Shaping a nanobody against the bacterial sulfur carrier protein ThiS

This site on ThiS asks a binder to satisfy several kinds of chemistry at once. Strands offer backbone hydrogen bonds, a helix and its adjoining loop place hydrophobic side chains beside an aspartate, and arginines add positive charge. A nanobody must cover the greasy parts without leaving polar groups buried and unpaired. All structures and binding outcomes here were estimated by computation, and none was measured.

Target sequence: MARLSLTINGEAHSLELETPHVESLLVALDIPSQKGVAVAVDDRVVPRSQWASTPISNGQHIEIIRATQGG

Starting nanobody: DVQLVESGGGLVQPGGSLRLSCAASGRTSSIRGMGWFRQAPGKEREFVVAIYRSGITSDAVSLEGRFTISRDNAKNTVYLQINSLRPEDTAVYYCASATYSGVAPGVSVASADYWGQGTLVTVSS

In silico complex, binder last:
């Protein structure tokens, strides 16, 4: 278990994760790994294929976006 | 639909503690996370704490761990424990929920689908 301080979608969060990777964060937040979810770490888009292998650490900025534009 | 009802707000002394409750009803099985936000006079609503279906909690770093969320699944209720209260904690505290039909991921101002009416906490000097 690791306690991480992250900025998630502009809000500073402190939370515990078993594995400090992008995928573990999404699972902890109960965010489905389906199409239409995009993730960036420190302004760098992380493709879905790399979520499980992309580490995260204290102080990073995470953007999680659901692509739900009209129609 | 989900309905959220907050309670427990009031007047407290600096350094004191307070526990707020938020009871959820309706389609509670659709909830993937619940959290607390607050809005002080003249300021924007800000994130305080959240708890997710996974059981993981998160809290706002700026609040220095003084705010703790817990959940009673049998009552569909989340609680906000506020410790070491300061005058700047004076605000209306809102309970919010994010459901699977929400537009944005996570529990944030943009992602919350349902809000309570708020409960006022006043920390008097």
């Amino acid at each position: 278990m690791a306690r991480l301080s992250l900025t998630i979608n502009g809000e500073a969060h402190s939370l515990e994760l078993e594995t400090p990777h992008v995928e573990s964060l999404l699972v902890a937040l109960d965010i489905p790994s389906q199409k239409g979810v995009a993730v960036a770490v420190d302004d760098r888009v992380v493709p879905r294929s790399q979520w499980a292998s992309t580490p995260i650490s204290n102080g990073q900025h995470i953007e999680i976006i659901r692509a739900t534009q009209g129609g | 639909d989900v309905q959220l009802v907050e309670s427990g707000g009031g007047l407290v002394q600096p350094g004191g503690s307070l526990r707020l409750s938020c009871a959820a009803s309706g389609r509670t099985s659709s909830i993937r996370g619940m959290g607390w936000f607050r809005q002080a006079p003249g300021k924007e609503r800000e994130f305080v704490v959240a708890i997710y279906r996974s059981g993981i909690t998160s809290d706002a770093v700026s609040l220095e761990g003084r705010f703790t969320i817990s959940r009673d699944n049998a009552k569909n209720t989340v609680y906000l424990q506020i410790n070491s209260l300061r005058p700047e904690d004076t605000a209306v505290y809102y309970c919010a929920s994010a459901t699977y039909s929400g537009v944005a991921p996570g529990v944030s101002v943009a992602s919350a689908d349902y809000w309570g009416q708020g409960t006022l906490v006043t920390v008097s000097s």

Numbering is sequential along each chain and follows no antibody scheme. Residues belong to the nanobody unless assigned to the target.

In the starting model, CDR2 spanned helix and strand. Y52 lay against target L29, S54 and I56 met target A28, and S58 hydrogen-bonded to target H13. D59 formed a salt bridge with target R3 and paired its backbone with target S14. R32 of CDR1, R53 of CDR2 and Y100 of CDR3 gathered around target D30. Framework residues F47 and V61 rested on the strand carrying target H13, while P105 of CDR3 covered target I31, I64, I65 and R66.

The first variant combined I56L and G106V. I56 had rested on target A28, and G106 had only grazed target I31. The pair was predicted to bind better and became the best design so far. Both new side chains reached target L29, and Y100 and G102 gained backbone hydrogen bonds to target R66, although R32 also came near that like charge. Covering the leucine may have helped, but neither mutation can be credited alone.

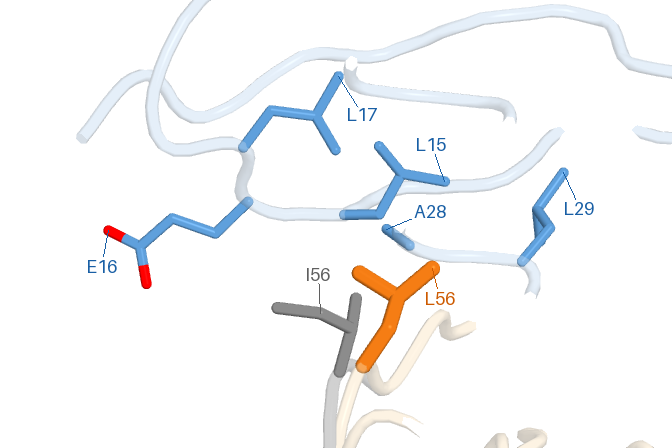
I56L is shown with the old side chain gray, the new one orange, and target residues including L15, A28 and L29 blue. The close-ups each come from a single predicted structure, whose polar contacts are dashed; the text follows the consensus of the predictions, so the two can differ.

Next came R32L, Y100P and G102A. R32 had sat near target R66, to which Y100 and G102 made backbone hydrogen bonds, and Y100 also contacted target D30. Predicted binding was about the same, so the mutations were dropped. Both backbone bonds survived, plausibly because they need no particular side chain. R53 gained a salt bridge to target D30, while V106 left target L29.

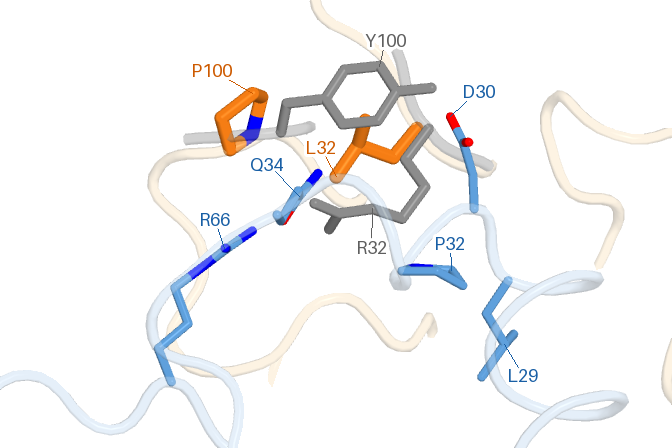
R32L and Y100P appear with target D30, Q34 and R66.

Y52R and S58N replaced the ring lying on target L29 and the serine that hydrogen-bonded to target H13 and touched target L15. This variant underperformed badly in silico. No reliable binding arrangement emerged, so the cause is uncertain, though a charge beside leucine or a larger side chain beside histidine could each be costly.

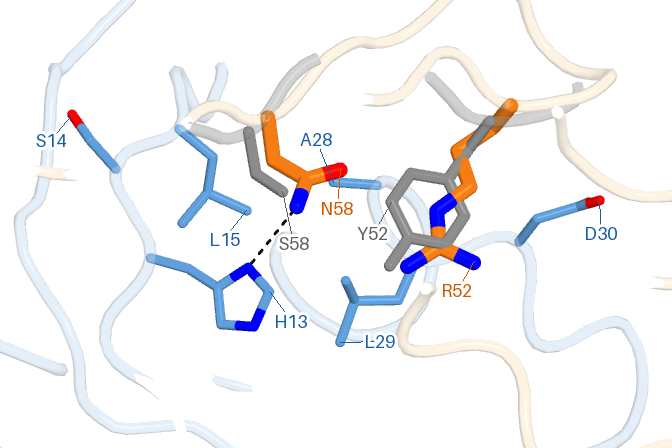
Y52R and S58N are drawn with target H13, L15 and L29.

Y52L and Y100R exchanged the tyrosines that met target L29 and D30, respectively. Together they were expected to reduce affinity. L52 still touched target L29, but R100 found no steady partner, and S54 and L56 each lost some packing on the helix. These losses may have outweighed a new salt bridge from R32 to target D30 and contacts between V107 and target H13.

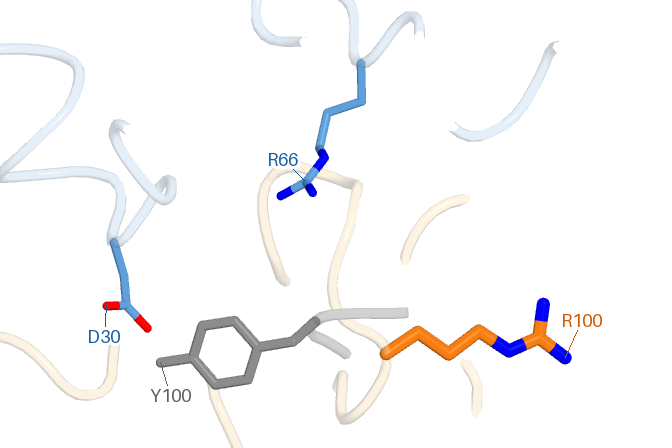
Y100R is shown with target D30 and R66.

A104S added a hydroxyl to a CDR3 residue that had brushed target N9. It was expected neither to help nor to hurt, and was not kept. The serine hydrogen-bonded to target N9, and V106 shifted from target L29 to target I8. An exposed hydrogen bond often just replaces one with water, which may apply here.

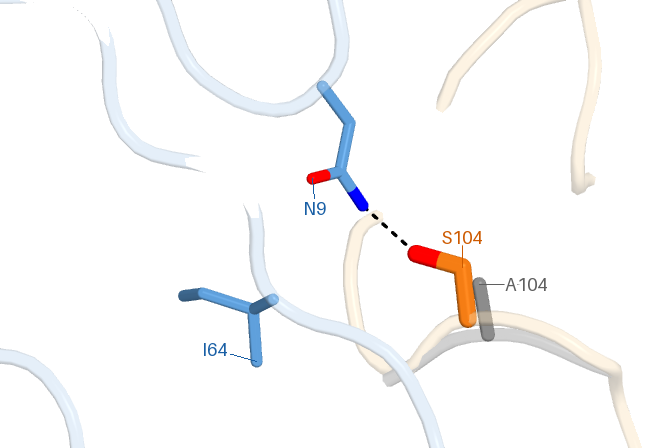
A104S appears beside target N9 and I64.

T57S was then paired with S58N. T57 had skimmed target S14, L15 and E16, whereas S58 lay against target H13 and L15. The variant was predicted to bind far worse and could not be placed with confidence. Both variants containing S58N fared this way, suggesting that asparagine fits poorly against the strand, although it was never tried alone.

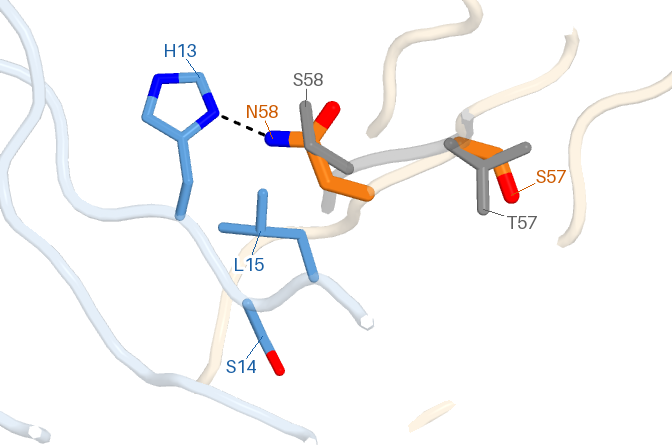
T57S and S58N are shown with target H13, S14 and L15.

S108M lengthened a CDR3 side chain that had scarcely reached target E11. It underperformed in silico. Methionine settled against target N9, but Y100 and G102 lost their backbone bonds to target R66. The local gain may have pulled the rest of the loop out of position.

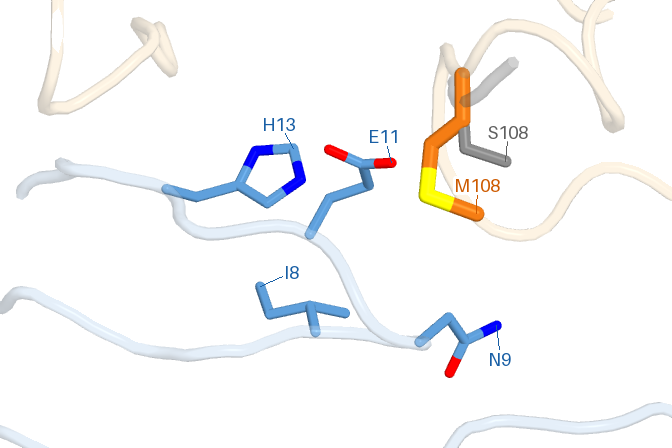
S108M is drawn among target I8, N9, E11 and H13.

S54N altered a serine that lay against target A28 and hydrogen-bonded to its backbone. The mutation was expected to hurt. Asparagine kept the bond and lost the packing, a small difference that does not clearly explain the result.

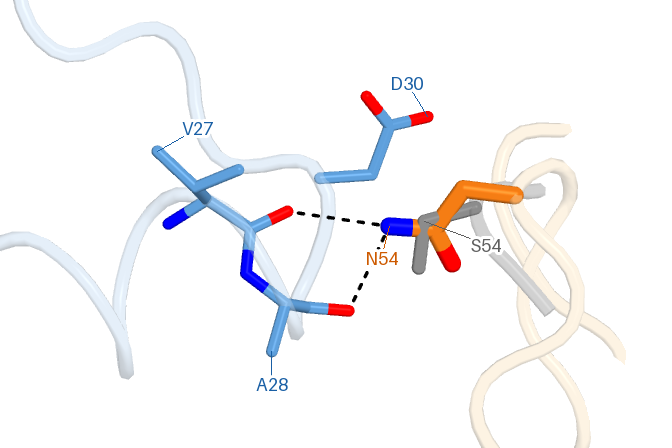
S54N appears with target V27, A28 and D30.

Y100S and V107N changed the tyrosine contacting target D30 and R66 and a valine lightly touching target E11 and H13. The pair was predicted to bind worse. Removing two largely nonpolar side chains may have unsettled CDR3, but there was no dependable model of the complex to check.

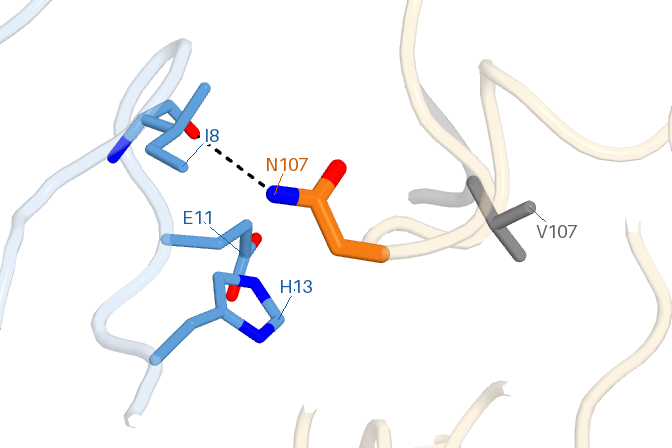
V107N is shown with target I8, E11 and H13.

S54G and G102P changed residues that had hydrogen-bonded to target A28 and R66, respectively. The variant roughly matched the best design so far in silico and was set aside. G54 lost steady contact and Y100 lost its bond to target R66, while proline leaned on that arginine and R53 formed a salt bridge to target D30. Gains and losses may have cancelled.

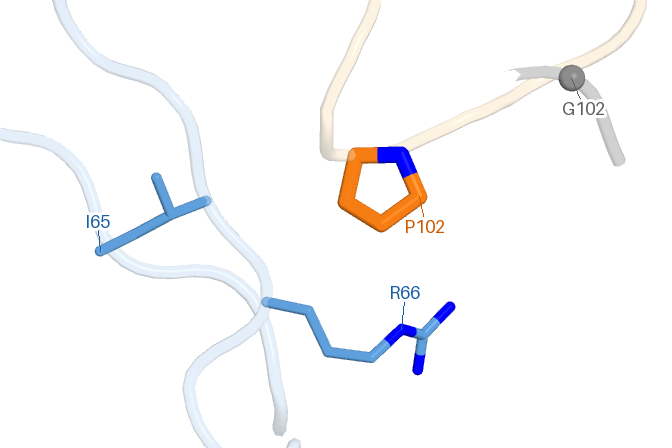
G102P is drawn with target I65 and R66, with the old binder laid onto the new pose.

Y100F removed the hydroxyl from the tyrosine bonded to target D30, and V103L enlarged a residue at the fringe of target R66. Expected affinity hardly moved, and neither mutation was retained. F100 kept only its backbone bond to target R66, and L103 remained peripheral. The tyrosine's contact with the aspartate therefore seemed dispensable.

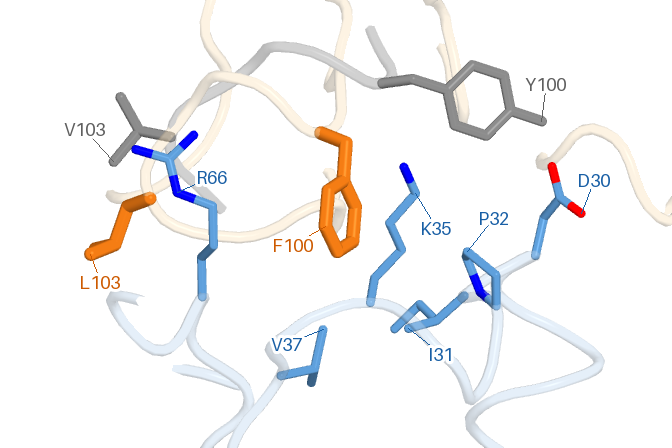
Y100F and V103L appear with target D30, V37 and R66.

S54I put a branched hydrocarbon in place of the serine bonded to target A28. Predicted binding stayed level, so serine remained. Isoleucine packed against target D30 as Y100 lost its contacts there. A new backbone pairing between V103 and target R66, with F47 and S108 meeting target E11, may have compensated.

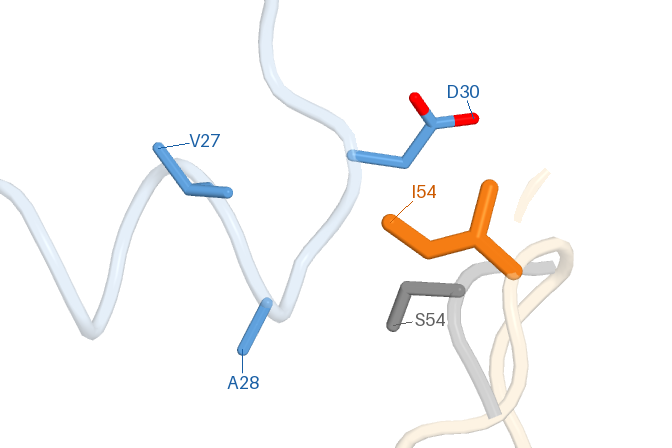
S54I is shown beside target V27, A28 and D30.

R32K, Y52L and L56V came together. R32 had been near target R66, Y52 on target L29, and L56 on target A28 and L29. The combination was expected to reduce affinity sharply, and it gave no trustworthy pose. Trimming two side chains over the helix may have weakened that patch, but the individual effects cannot be separated.

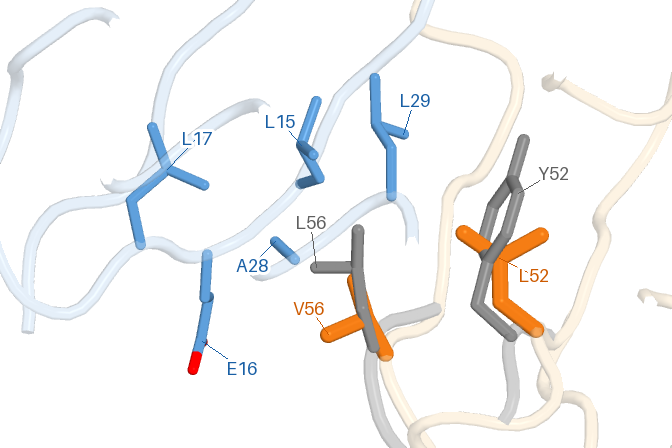
Y52L and L56V are drawn with target L15, A28 and L29.

Another variant joined L56H, S101I and V106Q. L56 had covered target A28 and L29, S101 had no stable partner, and V106 touched target L29. It performed about equally in silico and was not adopted. Histidine retained contact with target A28, I101 stayed unengaged, and glutamine lay against target I8 and bonded to its backbone. That bond and a salt bridge from R32 to target D30 may have offset the lost cover on target L29.

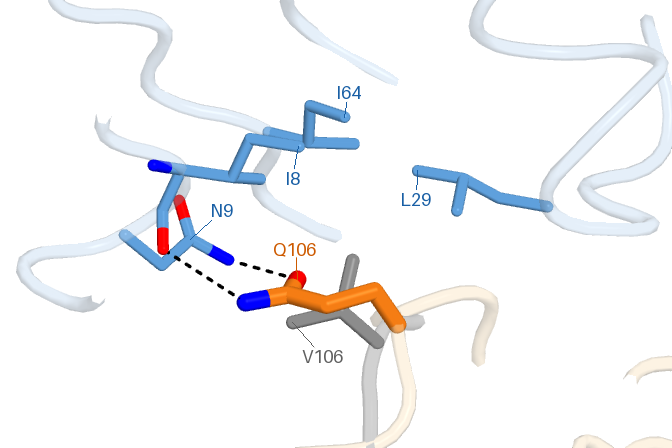
V106Q appears among target I8, N9, L29 and I64.

L56S replaced the leucine on target A28 and L29 with a small polar residue. It was predicted to bind far better and became the best design so far. Serine touched only target A28, and Y100 let go of target D30. Elsewhere, however, F47 met target E11, V61 paired its backbone with target A12, and V103 reached target V37. Less bulk at position 56 probably let the nanobody seat differently against the strand.

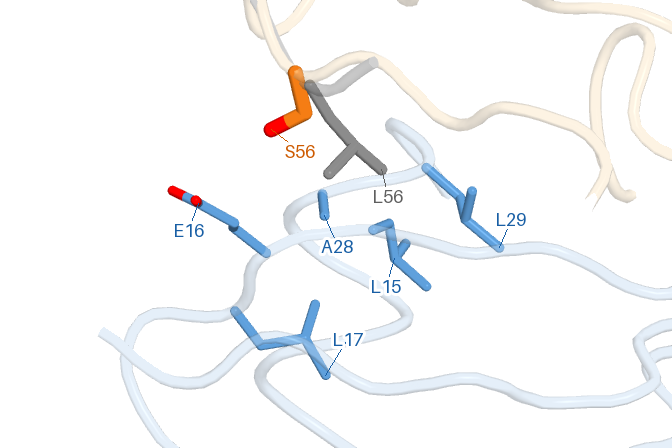
L56S is shown with target L15, A28 and L29.

S56V then replaced that serine, which rested on target A28. Valine was expected to hurt greatly. It added contact with target L15, but S58 lost its packing on target H13, and contacts around target D30 rearranged, with R32 losing a bond to its backbone. This supports the inference that hydrophobic bulk here gains local contact at the expense of the wider fit.

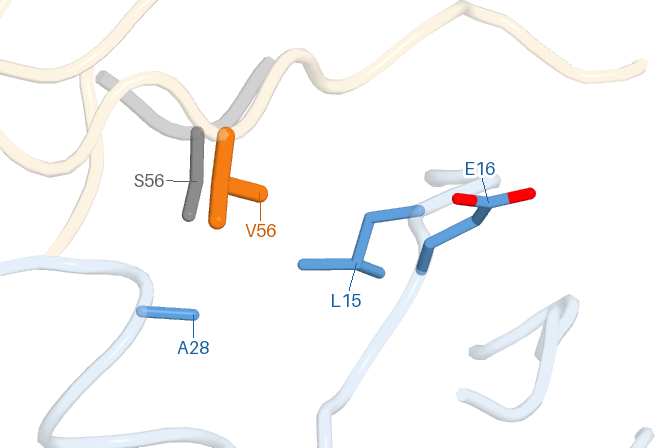
S56V appears with target L15, E16 and A28.

D59G removed the side chain from the aspartate that formed a salt bridge with target R3 and paired its backbone with target S14. The variant was predicted to bind far worse. The backbone bond persisted and no other contact changed, making the lost charge pair the likeliest cause, though glycine's flexibility could contribute.

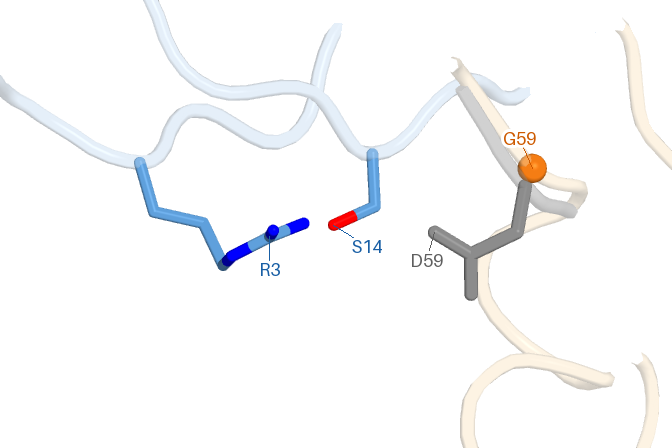
D59G is drawn with target R3 and S14.

S54T, V106F and V107F were tried together. In the design carrying S56, S54 bonded to the backbone of target A28, V106 had no steady contact, and V107 occupied the patch formed by target I8, N9, H13 and L29. The variant outperformed the best design so far in silico and was kept. F106 took over that patch, leaving F107 at the margin. T54 preserved the bond and added contact with target D30, while Y100 engaged target L29, D30 and I31. Aromatic cover and these additions may have outweighed losses such as the bond between V61 and target A12, but no single mutation can claim the gain.

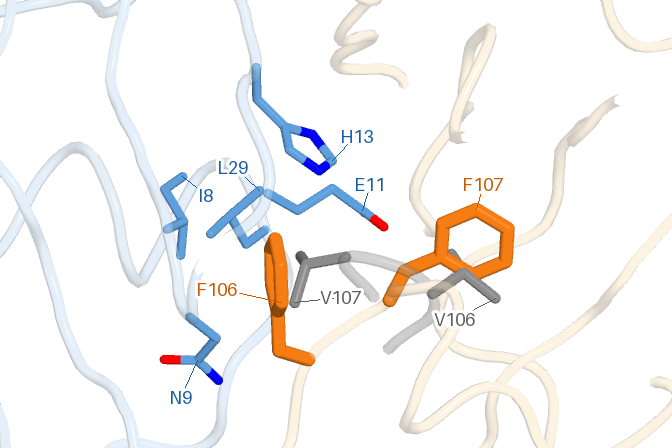
V106F and V107F are shown with target I8, N9, E11, H13 and L29.

That variant was the overall best, carrying S54T, I56S, G106F and V107F relative to the start. It was predicted to bind far better than the starting nanobody, with a confidently modelled interface.

Final nanobody: DVQLVESGGGLVQPGGSLRLSCAASGRTSSIRGMGWFRQAPGKEREFVVAIYRTGSTSDAVSLEGRFTISRDNAKNTVYLQINSLRPEDTAVYYCASATYSGVAPFFSVASADYWGQGTLVTVSS

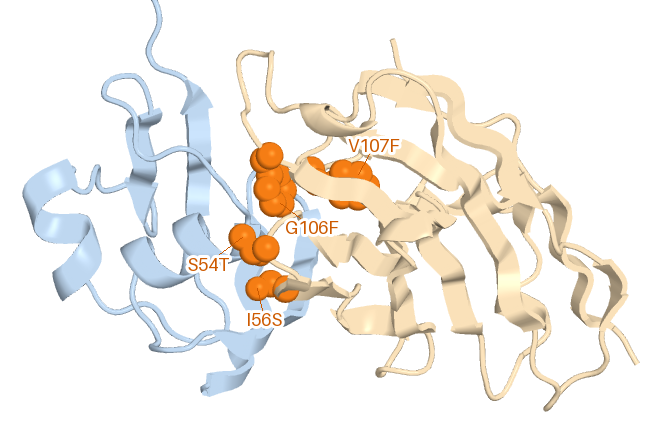
The whole final complex shows the target in pale blue and the binder in pale orange, with side chains that differ from the start as orange spheres.

The predictions favor a binder that lies close along the target strand from E11 to S14, with aspartate at position 59 facing target R3 and a small polar serine at position 56. Single mutations support those two choices most directly. Combined mutations more tentatively favor serine at 58 beside target H13, tyrosine at 52 on target L29, and phenylalanine at 106 over target I8, H13 and L29. In the final model, R32 and R53 supplied positive charge for target D30, threonine at 54 bonded to the helix, and CDR3 held target R66 through backbone bonds and the packing of P105.

The predictions argue against removing the side chain of D59, placing leucine or valine at 56, or introducing asparagine at 54, methionine at 108 and probably asparagine at 58. They favor an added contact only when the rest of the interface stays well seated.